# A nanobody on the helical face of an HPt domain

The surface covered by the binder in this run was a patch of helices and a short connecting loop on an HPt domain-containing protein from Cohaesibacter. It mixed hydrophobic side chains with glutamines, acidic residues and glycines. The binder was a 117-residue nanobody.

Target sequence: MQSQTVILDRDHLARQTMEDEDLQREVLQLFTDQMVLKLGQLDVGVVDRKEYAHSIKGAAKGIGAWQVAHAAEALEAGKGDTQNLVQALRLAVDETLLEIRSILNT

Starting nanobody: QVQLVESGGGLVQAGGSLRLSCAASGIDMDFALMAWYRQDPGKQRALVARILGRVHPKYDDSVKGRFTISRDNAKNTVHLQMNSLKPEDTAVYYCNAFEFDTGEHYWGQGTQVTVSS

Co-folded model of the target and the binder:
């Protein structure tokens, strides 16, 4: 099993939230709200991309969103075309938010 | 490095009010779930109220309508307004922060609240 195909590491999230399901749902909602805000601010283009990427990476690691963490790390490092790196991050976030929405609807 | 400092506890008559404050430092409030817990004499620590980022507070049923949690991210503070206090509210109250970008929980030292009949 490849770790990059895991959208959200539920075991990691459960450990980080002390097996509190209500806390898991609240943290996932906060992550959703923060990703929408931060990605919107990245699109405006007047923010410190490395600082924002670093923040996104930390939040993603906290909930076990490893694909988002990897894409954020690549953007933070700045190795490659910035627009491609931002797009890769956006795609990873979008996929992760779909999984989160599925979880929150149950 | 991370510090949570509670204040505002004390002795109060039943039916009275107290306002607890928690000053936080060394924590990223954008990614913190802030909470108040209490430990009744001889019992385990229990959640009283929590507030996540925005304005979506959650309360234990025993304090709903009487307690209000709030936060001021600009001042890195969290408050618990406690109204209509009852003797059963007597406990040590703890500020708690869960910083989910690090996965760390932080606790204050606690502040005593005593409600006399």
């Amino acid at each position: 099993m490849q770790s990059q195909t895991v959208i959200l590491d539920r075991d990691h999230l459960a450990r980080q939230t002390m097996e509190d399901e209500d806390l898991q749902r609240e943290v996932l909602q906060l992550f959703t709200d923060q990703m929408v805000l931060k990605l919107g601010q990245l699109d405006v283009g007047v923010v410190d991309r490395k600082e924002y990427a670093h923040s996104i990476k930390g939040a993603a690691k906290g909930i076990g969103a490893w694909q988002v963490a990897h894409a954020a790390e690549a953007l933070e490092a700045g190795k490659g075309d910035t627009q491609n790196l931002v797009q890769a991050l956006r795609l990873a976030v979008d996929e992760t938010l779909l999984e989160i929405r599925s979880i929150l609807n149950t | 490095q991370v510090q949570l400092v509670e204040s505002g506890g004390g002795l109060v008559q039943a039916g009275g009010s107290l306002r607890l404050s928690c000053a936080a430092s060394g924590i990223d409030m954008d990614f913190a779930l802030m909470a108040w817990y209490r430990q009744d004499p001889g019992k385990q620590r229990a959640l009283v109220a929590r507030i996540l980022g925005r304005v979506h507070p959650k309360y234990d049923d025993s304090v709903k309508g009487r307690f209000t949690i709030s936060r001021d991210n600009a001042k890195n503070t969290v408050h618990l307004q406690m109204n209509s206090l009852k003797p059963e509210d007597t406990a040590v109250y703890y500020c708690n922060a869960f910083e989910f970008d690090t996965g760390e929980h932080y606790w204050g030292q606690g502040t005593q609240v005593t409600v006399s009949s």

All structures and outcomes here came from computation, not from experiment. Residues are numbered sequentially along each chain, without an antibody numbering scheme. Every replacement was in the nanobody, and each step was built on and compared with the best design so far, the current lead. The starting design had no reliably modelled position on the target.

## The CDR1 and CDR3 loops

Step 1 combined F31→Q in CDR1 with F100→S in CDR3, neither of which had contacts that could be assigned. The predicted effect on binding was about neutral. Trading two aromatic rings for polar groups left the pose just as uncertain, and the starting design stayed.

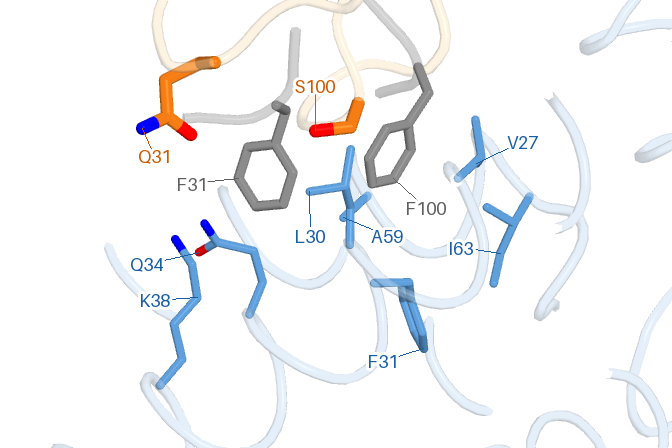
F31→Q and F100→S near the target's V27, L30, F31 and I63, with old side chains in gray, new ones in orange and target residues in blue. Here and below, any dashes link polar atoms that lie close in one sampled model; the discussion ignores those that don't recur across predictions.

Step 2 made D101→A in CDR3, where the aspartate likewise had no known partner. I'd call this a big winner for predicted binding, and it became the current lead. The nanobody now had a defined pose, with A101 against the target's G58. Glycine leaves the helix backbone exposed, so a small methyl group probably fitted where a carboxylate would have been costly to bury.

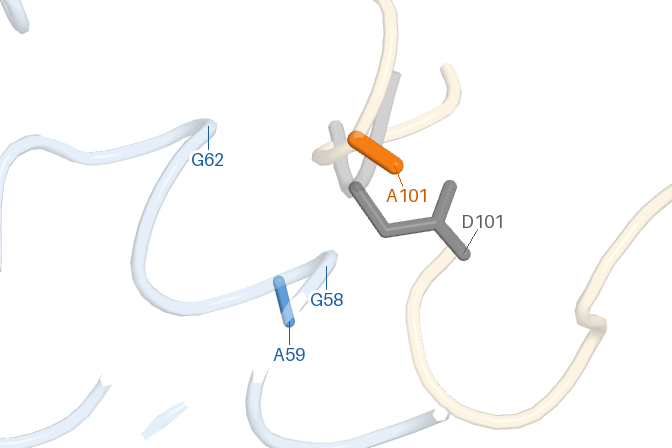
D101→A beside the target's G58, A59 and G62.

Step 3 paired D30→L with G103→E. D30 had rested against the target's Q34 and K38, forming a salt bridge with the lysine, while G103 grazed the target's Q16. With both replacements, binding was predicted to be poorer. The pose shifted, the new leucine only brushed the target, and E103 lay against Q16. Losing the salt bridge may have hurt, although the nanobody's R50 gained one with the target's D20.

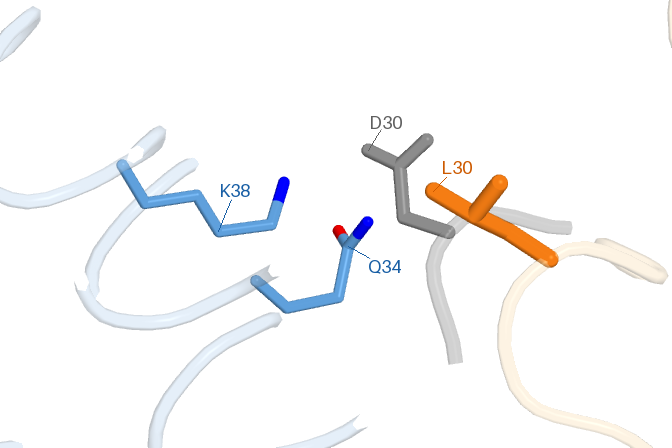
D30→L beside the target's Q34 and K38.

## Around the target's E26 and G58

Step 4 made V55→R and H56→Y at two CDR2 positions without steady target contacts. The computed effect on binding was positive, and both were carried forward. In a shifted pose, R55 formed a salt bridge with the target's D33, and Y56 lay against its E26. The nanobody's F31 and L33 also reached the target's L30 and L23, respectively, while D30 traded its salt bridge for a backbone hydrogen bond to the target's Q34. A broader CDR2 footing plausibly helped, but neither replacement could take sole credit.

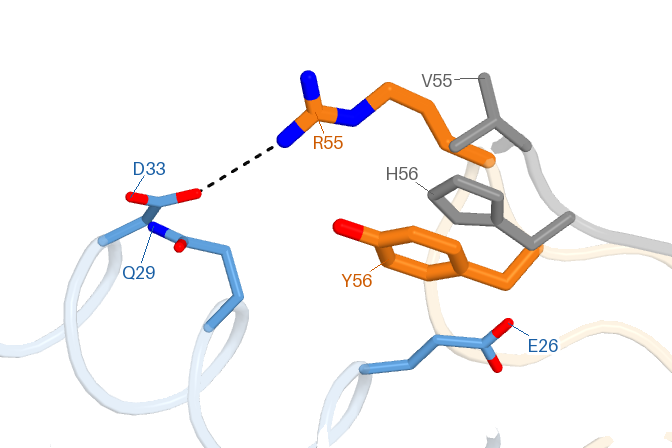
V55→R and H56→Y near the target's E26, Q29 and D33, with the old binder laid onto the new pose.

Step 5 tried A101→R and G103→A, whose original residues sat on the target's G58 and skimmed its Q16. I'd call the pair a loser for modelled binding. R101 touched the target's G58 and A59, and A103 met Q16, but the pose moved and the nanobody's F31 left the target's L30 and F31. The added bulk may have levered CDR1 off this hydrophobic patch.

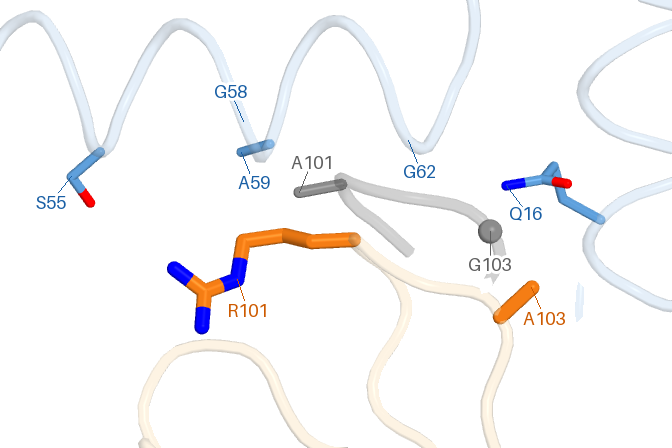
A101→R and G103→A near the target's Q16, G58, A59 and G62.

Step 6 made Y56→N, replacing the ring that lay on the target's E26. Binding was expected to be much poorer. Asparagine hardly reached the glutamate. Since nothing else was replaced, the tyrosine's length and flat face probably mattered: a ring can cover the hydrocarbon stem of even a charged side chain.

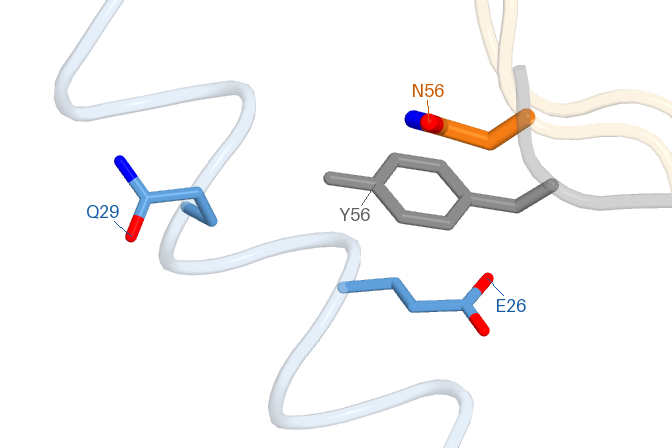
Y56→N beside the target's E26 and Q29.

## The target's Q16 and its L23 to Q34 helix

Step 7 joined L52→Y to G103→N. L52 had nestled among the target's L23, E26, V27 and L30, whereas G103 scarcely met its Q16. The predicted effect was strongly negative, and no dependable pose remained. Tyrosine may have been too large for the leucine's seat, though the asparagine could also have contributed.

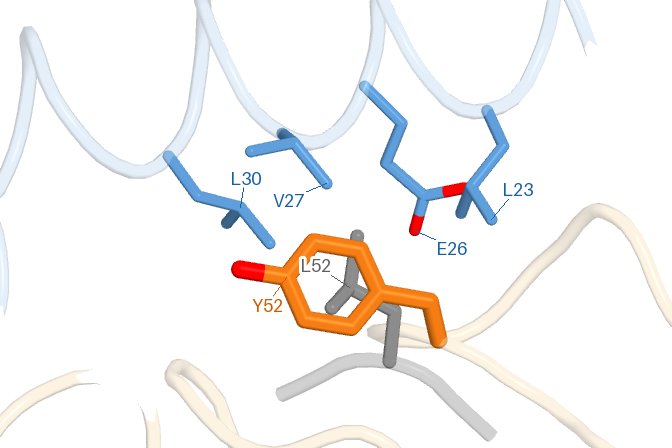
L52→Y among the target's L23, E26, V27 and L30.

Step 8 introduced F100→Y and G103→Y. F100 had contacted the target's Q16 and V27, with a backbone hydrogen bond to Q16, which G103 only grazed. I'd call this a heavy loser for predicted binding. The model could no longer place the nanobody with confidence. A hydroxyl in hydrophobic surroundings, a ring in place of a flexible glycine, or both might have been responsible.

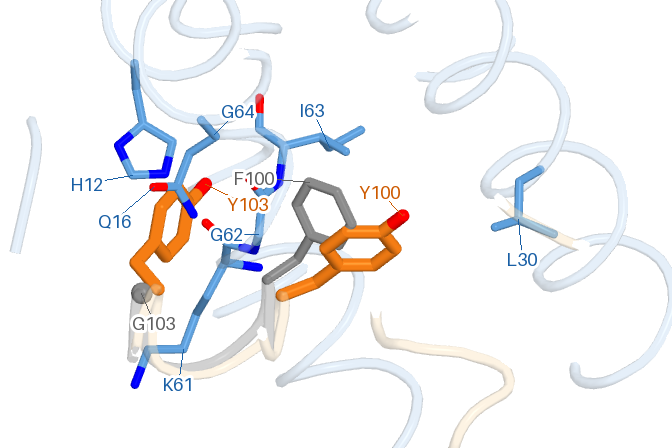
F100→Y and G103→Y near the target's Q16, L30, G62 and I63, with the variant laid onto the earlier design's pose.

Step 9 made D30→L alone, at a residue whose backbone hydrogen-bonded to the target's Q34. Binding was predicted to be comparable, and the current lead stayed. The leucine leaned on Q34 while the nanobody's F31 lost touch with it, apparently an even trade. Unlike in step 3, the aspartate had no salt bridge to give up.

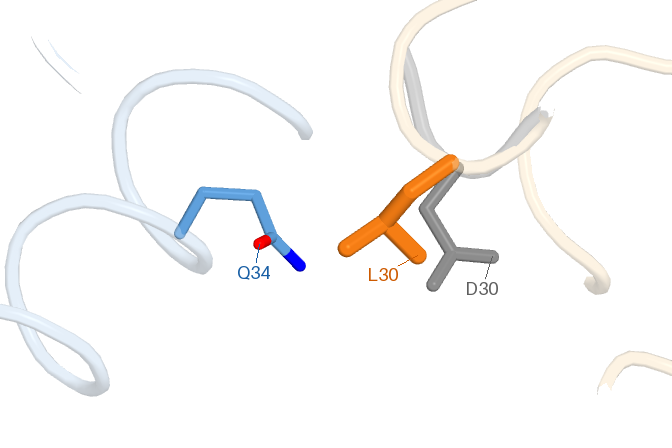
D30→L beside the target's Q34.

Step 10 was F31→G, removing a ring that contacted the target's L30, F31, Q34, A59 and I63. The computed effect on binding was sharply negative, and the pose became uncertain. The phenylalanine had spanned two target helices, so it had probably served as an anchor that glycine could not supply.

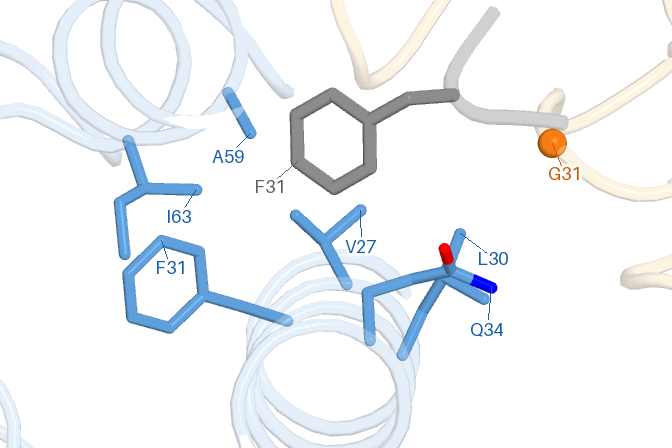
F31→G near the target's L30, F31, Q34, A59 and I63.

Step 11 made L33→Y, where the leucine had rested on the target's L23. I'd call it a major loser for modelled binding. The tyrosine merely brushed the target's M18, and the nanobody's F31 lost contact with the target's Q34. The rigid ring seemed unable to reproduce the close fit between two leucines.

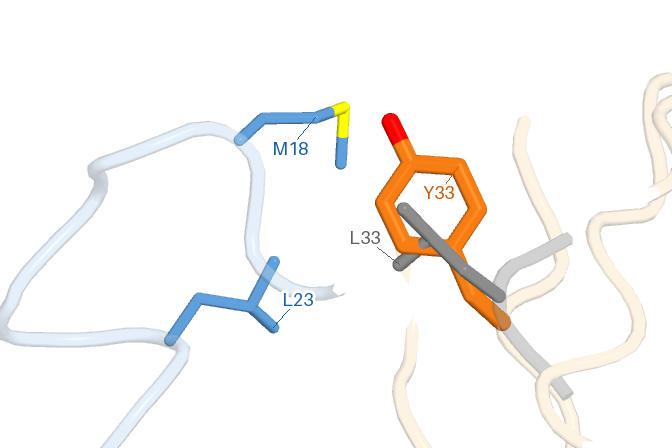
L33→Y near the target's M18 and L23.

Step 12 combined G53→T and R54→P in CDR2. The glycine had skimmed the target's L30, and the arginine had no lasting partner. Binding was expected to be better, and this design became the current lead. The new residues touched the target no more than the old ones, although the nanobody's R50 gained contact with the target's L23 and its F31 let go of the target's Q34. The contacts did not really explain the gain. Threonine and proline both restrict the backbone, so they may have steadied the loop.

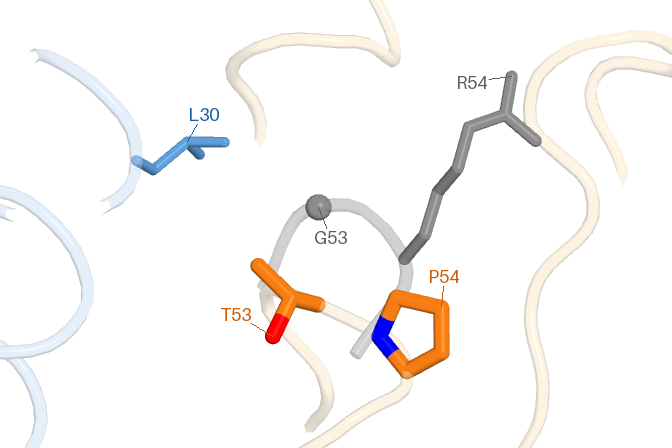
G53→T and R54→P near the target's L30.

## Across the three binding loops

Step 13 tried F31→V with R55→I. The phenylalanine had sat against the target's L30, F31, A59 and I63, while R55 no longer had a steady contact. The predicted effect was strongly negative, with no reliable pose. Valine was probably too short to fill the ring's place, in keeping with step 10, though the isoleucine's part was not separated out.

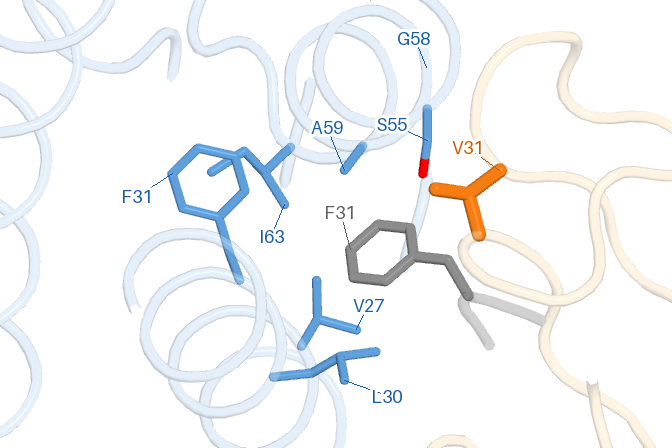
F31→V near the target's L30, F31, A59 and I63.

Step 14 paired L52→V with G103→Y. L52 had contacted the target's L23, E26, V27 and L30, and G103 lightly touched its Q16. I'd call the combination a big loser for computed binding. In a shifted pose, Y103 met the target's Q16, T17 and G62 and hydrogen-bonded to the G62 backbone. However, V52 kept only E26 and L30, and the nanobody's F31 slipped off the target's L30 and I63. New contacts at the edge apparently could not repay losses at the center.

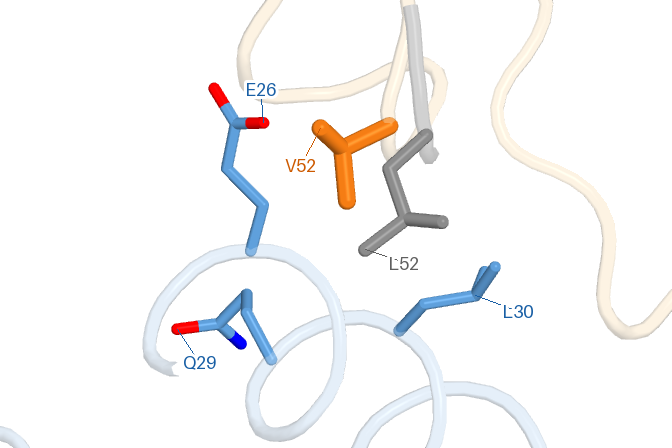
L52→V near the target's E26, Q29 and L30, with the old binder laid onto the new pose.

Step 15 made D30→T and F100→N. D30 by then only grazed the target's L30 and Q34, while F100 still held its Q16 and V27. Binding was predicted to be far poorer, and the pose could not be pinned down. Since position 30 had tolerated leucine, losing the ring at 100 was the likelier cause, though it was not tested alone.

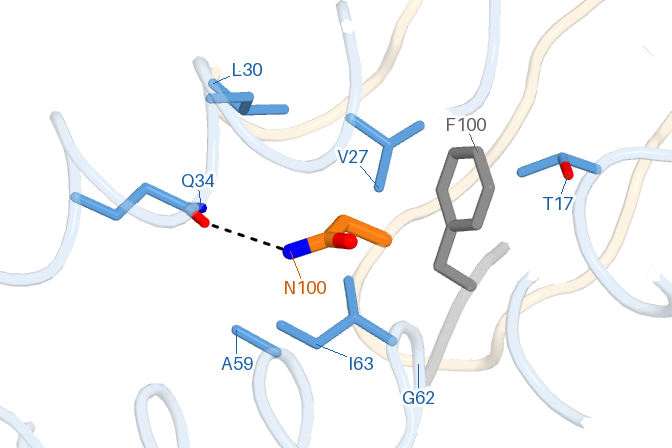
F100→N near the target's T17, V27, L30 and I63.

Step 16 combined F31→Y with F98→R. F31 had occupied the hydrophobic patch around the target's L30 and I63, and F98 lay on its Q16 and M18. The modelled effect was severely negative. Y31 hydrogen-bonded to the target's Q34 but kept only A59 of its former partners. R98 retained both neighbors and added a hydrogen bond to the Q16 backbone. The polar bonds seemingly did not make up for lost hydrophobic packing.

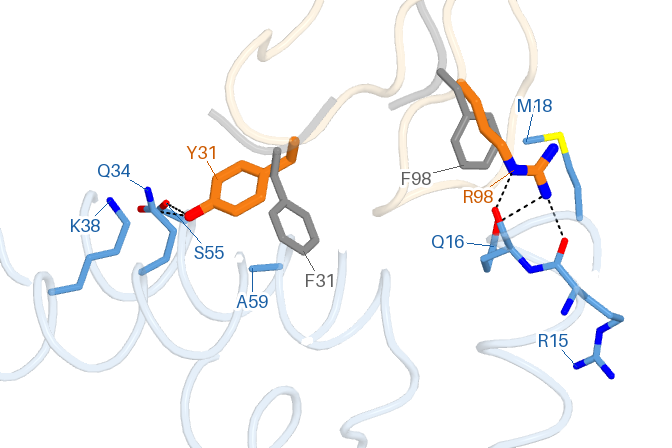
F31→Y and F98→R near the target's Q16, M18, Q34 and A59.

Step 17 made L52→M alone, in the seat formed by the target's L23, E26, V27 and L30. I'd call it a loser for predicted binding. Methionine lay on the target's E26 and Q29 instead, and the pose shifted. The nanobody's F31 lost the target's L30 and I63, and its R50 lost the salt bridge to the target's D20. Together with the tyrosine and valine variants, this suggested that leucine's branched shape mattered beyond hydrophobicity.

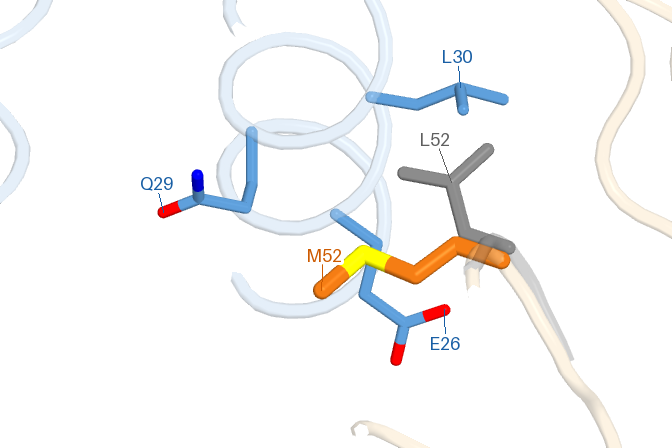
L52→M near the target's E26, Q29 and L30, with the old binder laid onto the new pose.

Step 18 paired L33→I with K58→F. The leucine had touched the target's L23, and the lysine formed a salt bridge with its D20. Binding was expected to be much poorer. The pose moved, I33 met the target's E26 and V27, and F58 barely reached E26. The nanobody's R50 also parted from D20, and its F31 from the target's L30 and I63. Losing both bridges to D20 probably contributed, as might isoleucine's different branching.

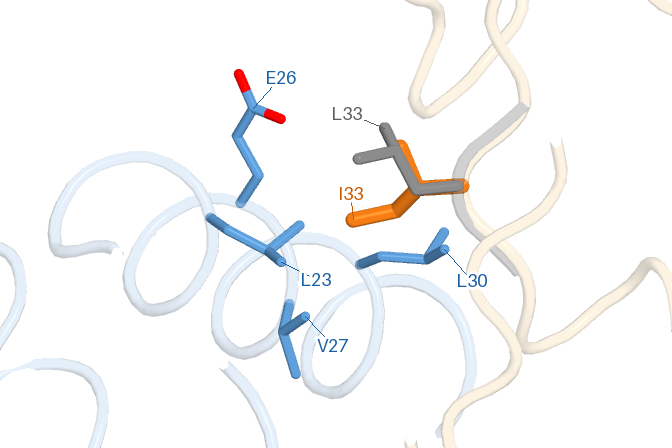
L33→I near the target's L23, E26, V27 and L30, with the old binder laid onto the new pose.

## What this surface wants

The best design came from step 12 and carried G53→T, R54→P, V55→R, H56→Y and D101→A. It had a confidently modelled interface and was predicted to bind far better than the start.

Final nanobody: QVQLVESGGGLVQAGGSLRLSCAASGIDMDFALMAWYRQDPGKQRALVARILTPRYPKYDDSVKGRFTISRDNAKNTVHLQMNSLKPEDTAVYYCNAFEFATGEHYWGQGTQVTVSS

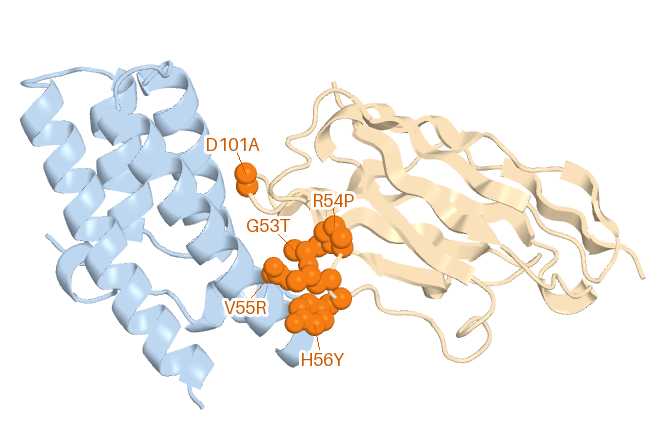
The whole final complex, with the target in pale blue, the binder in pale orange and side chains that differ from the start as orange spheres.

The predictions favored a closely fitted hydrophobic center. On the nanobody, that meant phenylalanine at 31 against the target's L30, F31, A59 and I63, leucine at 52 among its L23, E26, V27 and L30, and leucine at 33 on its L23. A small alanine at 101 suited the target's G58, and tyrosine at 56 covered its E26.

The favored design also kept F98 and F100 around the target's Q16, with R50 and K58 pairing with its D20 and R50 with its E26 as well. Support for these was less direct, as none was replaced alone. Threonine and proline at 53 and 54 were favored as a pair, while position 30 tolerated aspartate or leucine.

The predictions argued against charge at 101, a short side chain at 56, and resizing or reshaping the central hydrophobic residues. Every variant that replaced G103 also fared worse, though always alongside another replacement. Extra hydrogen bonds and salt bridges did not rescue designs that had pulled the nanobody's F31 off its patch.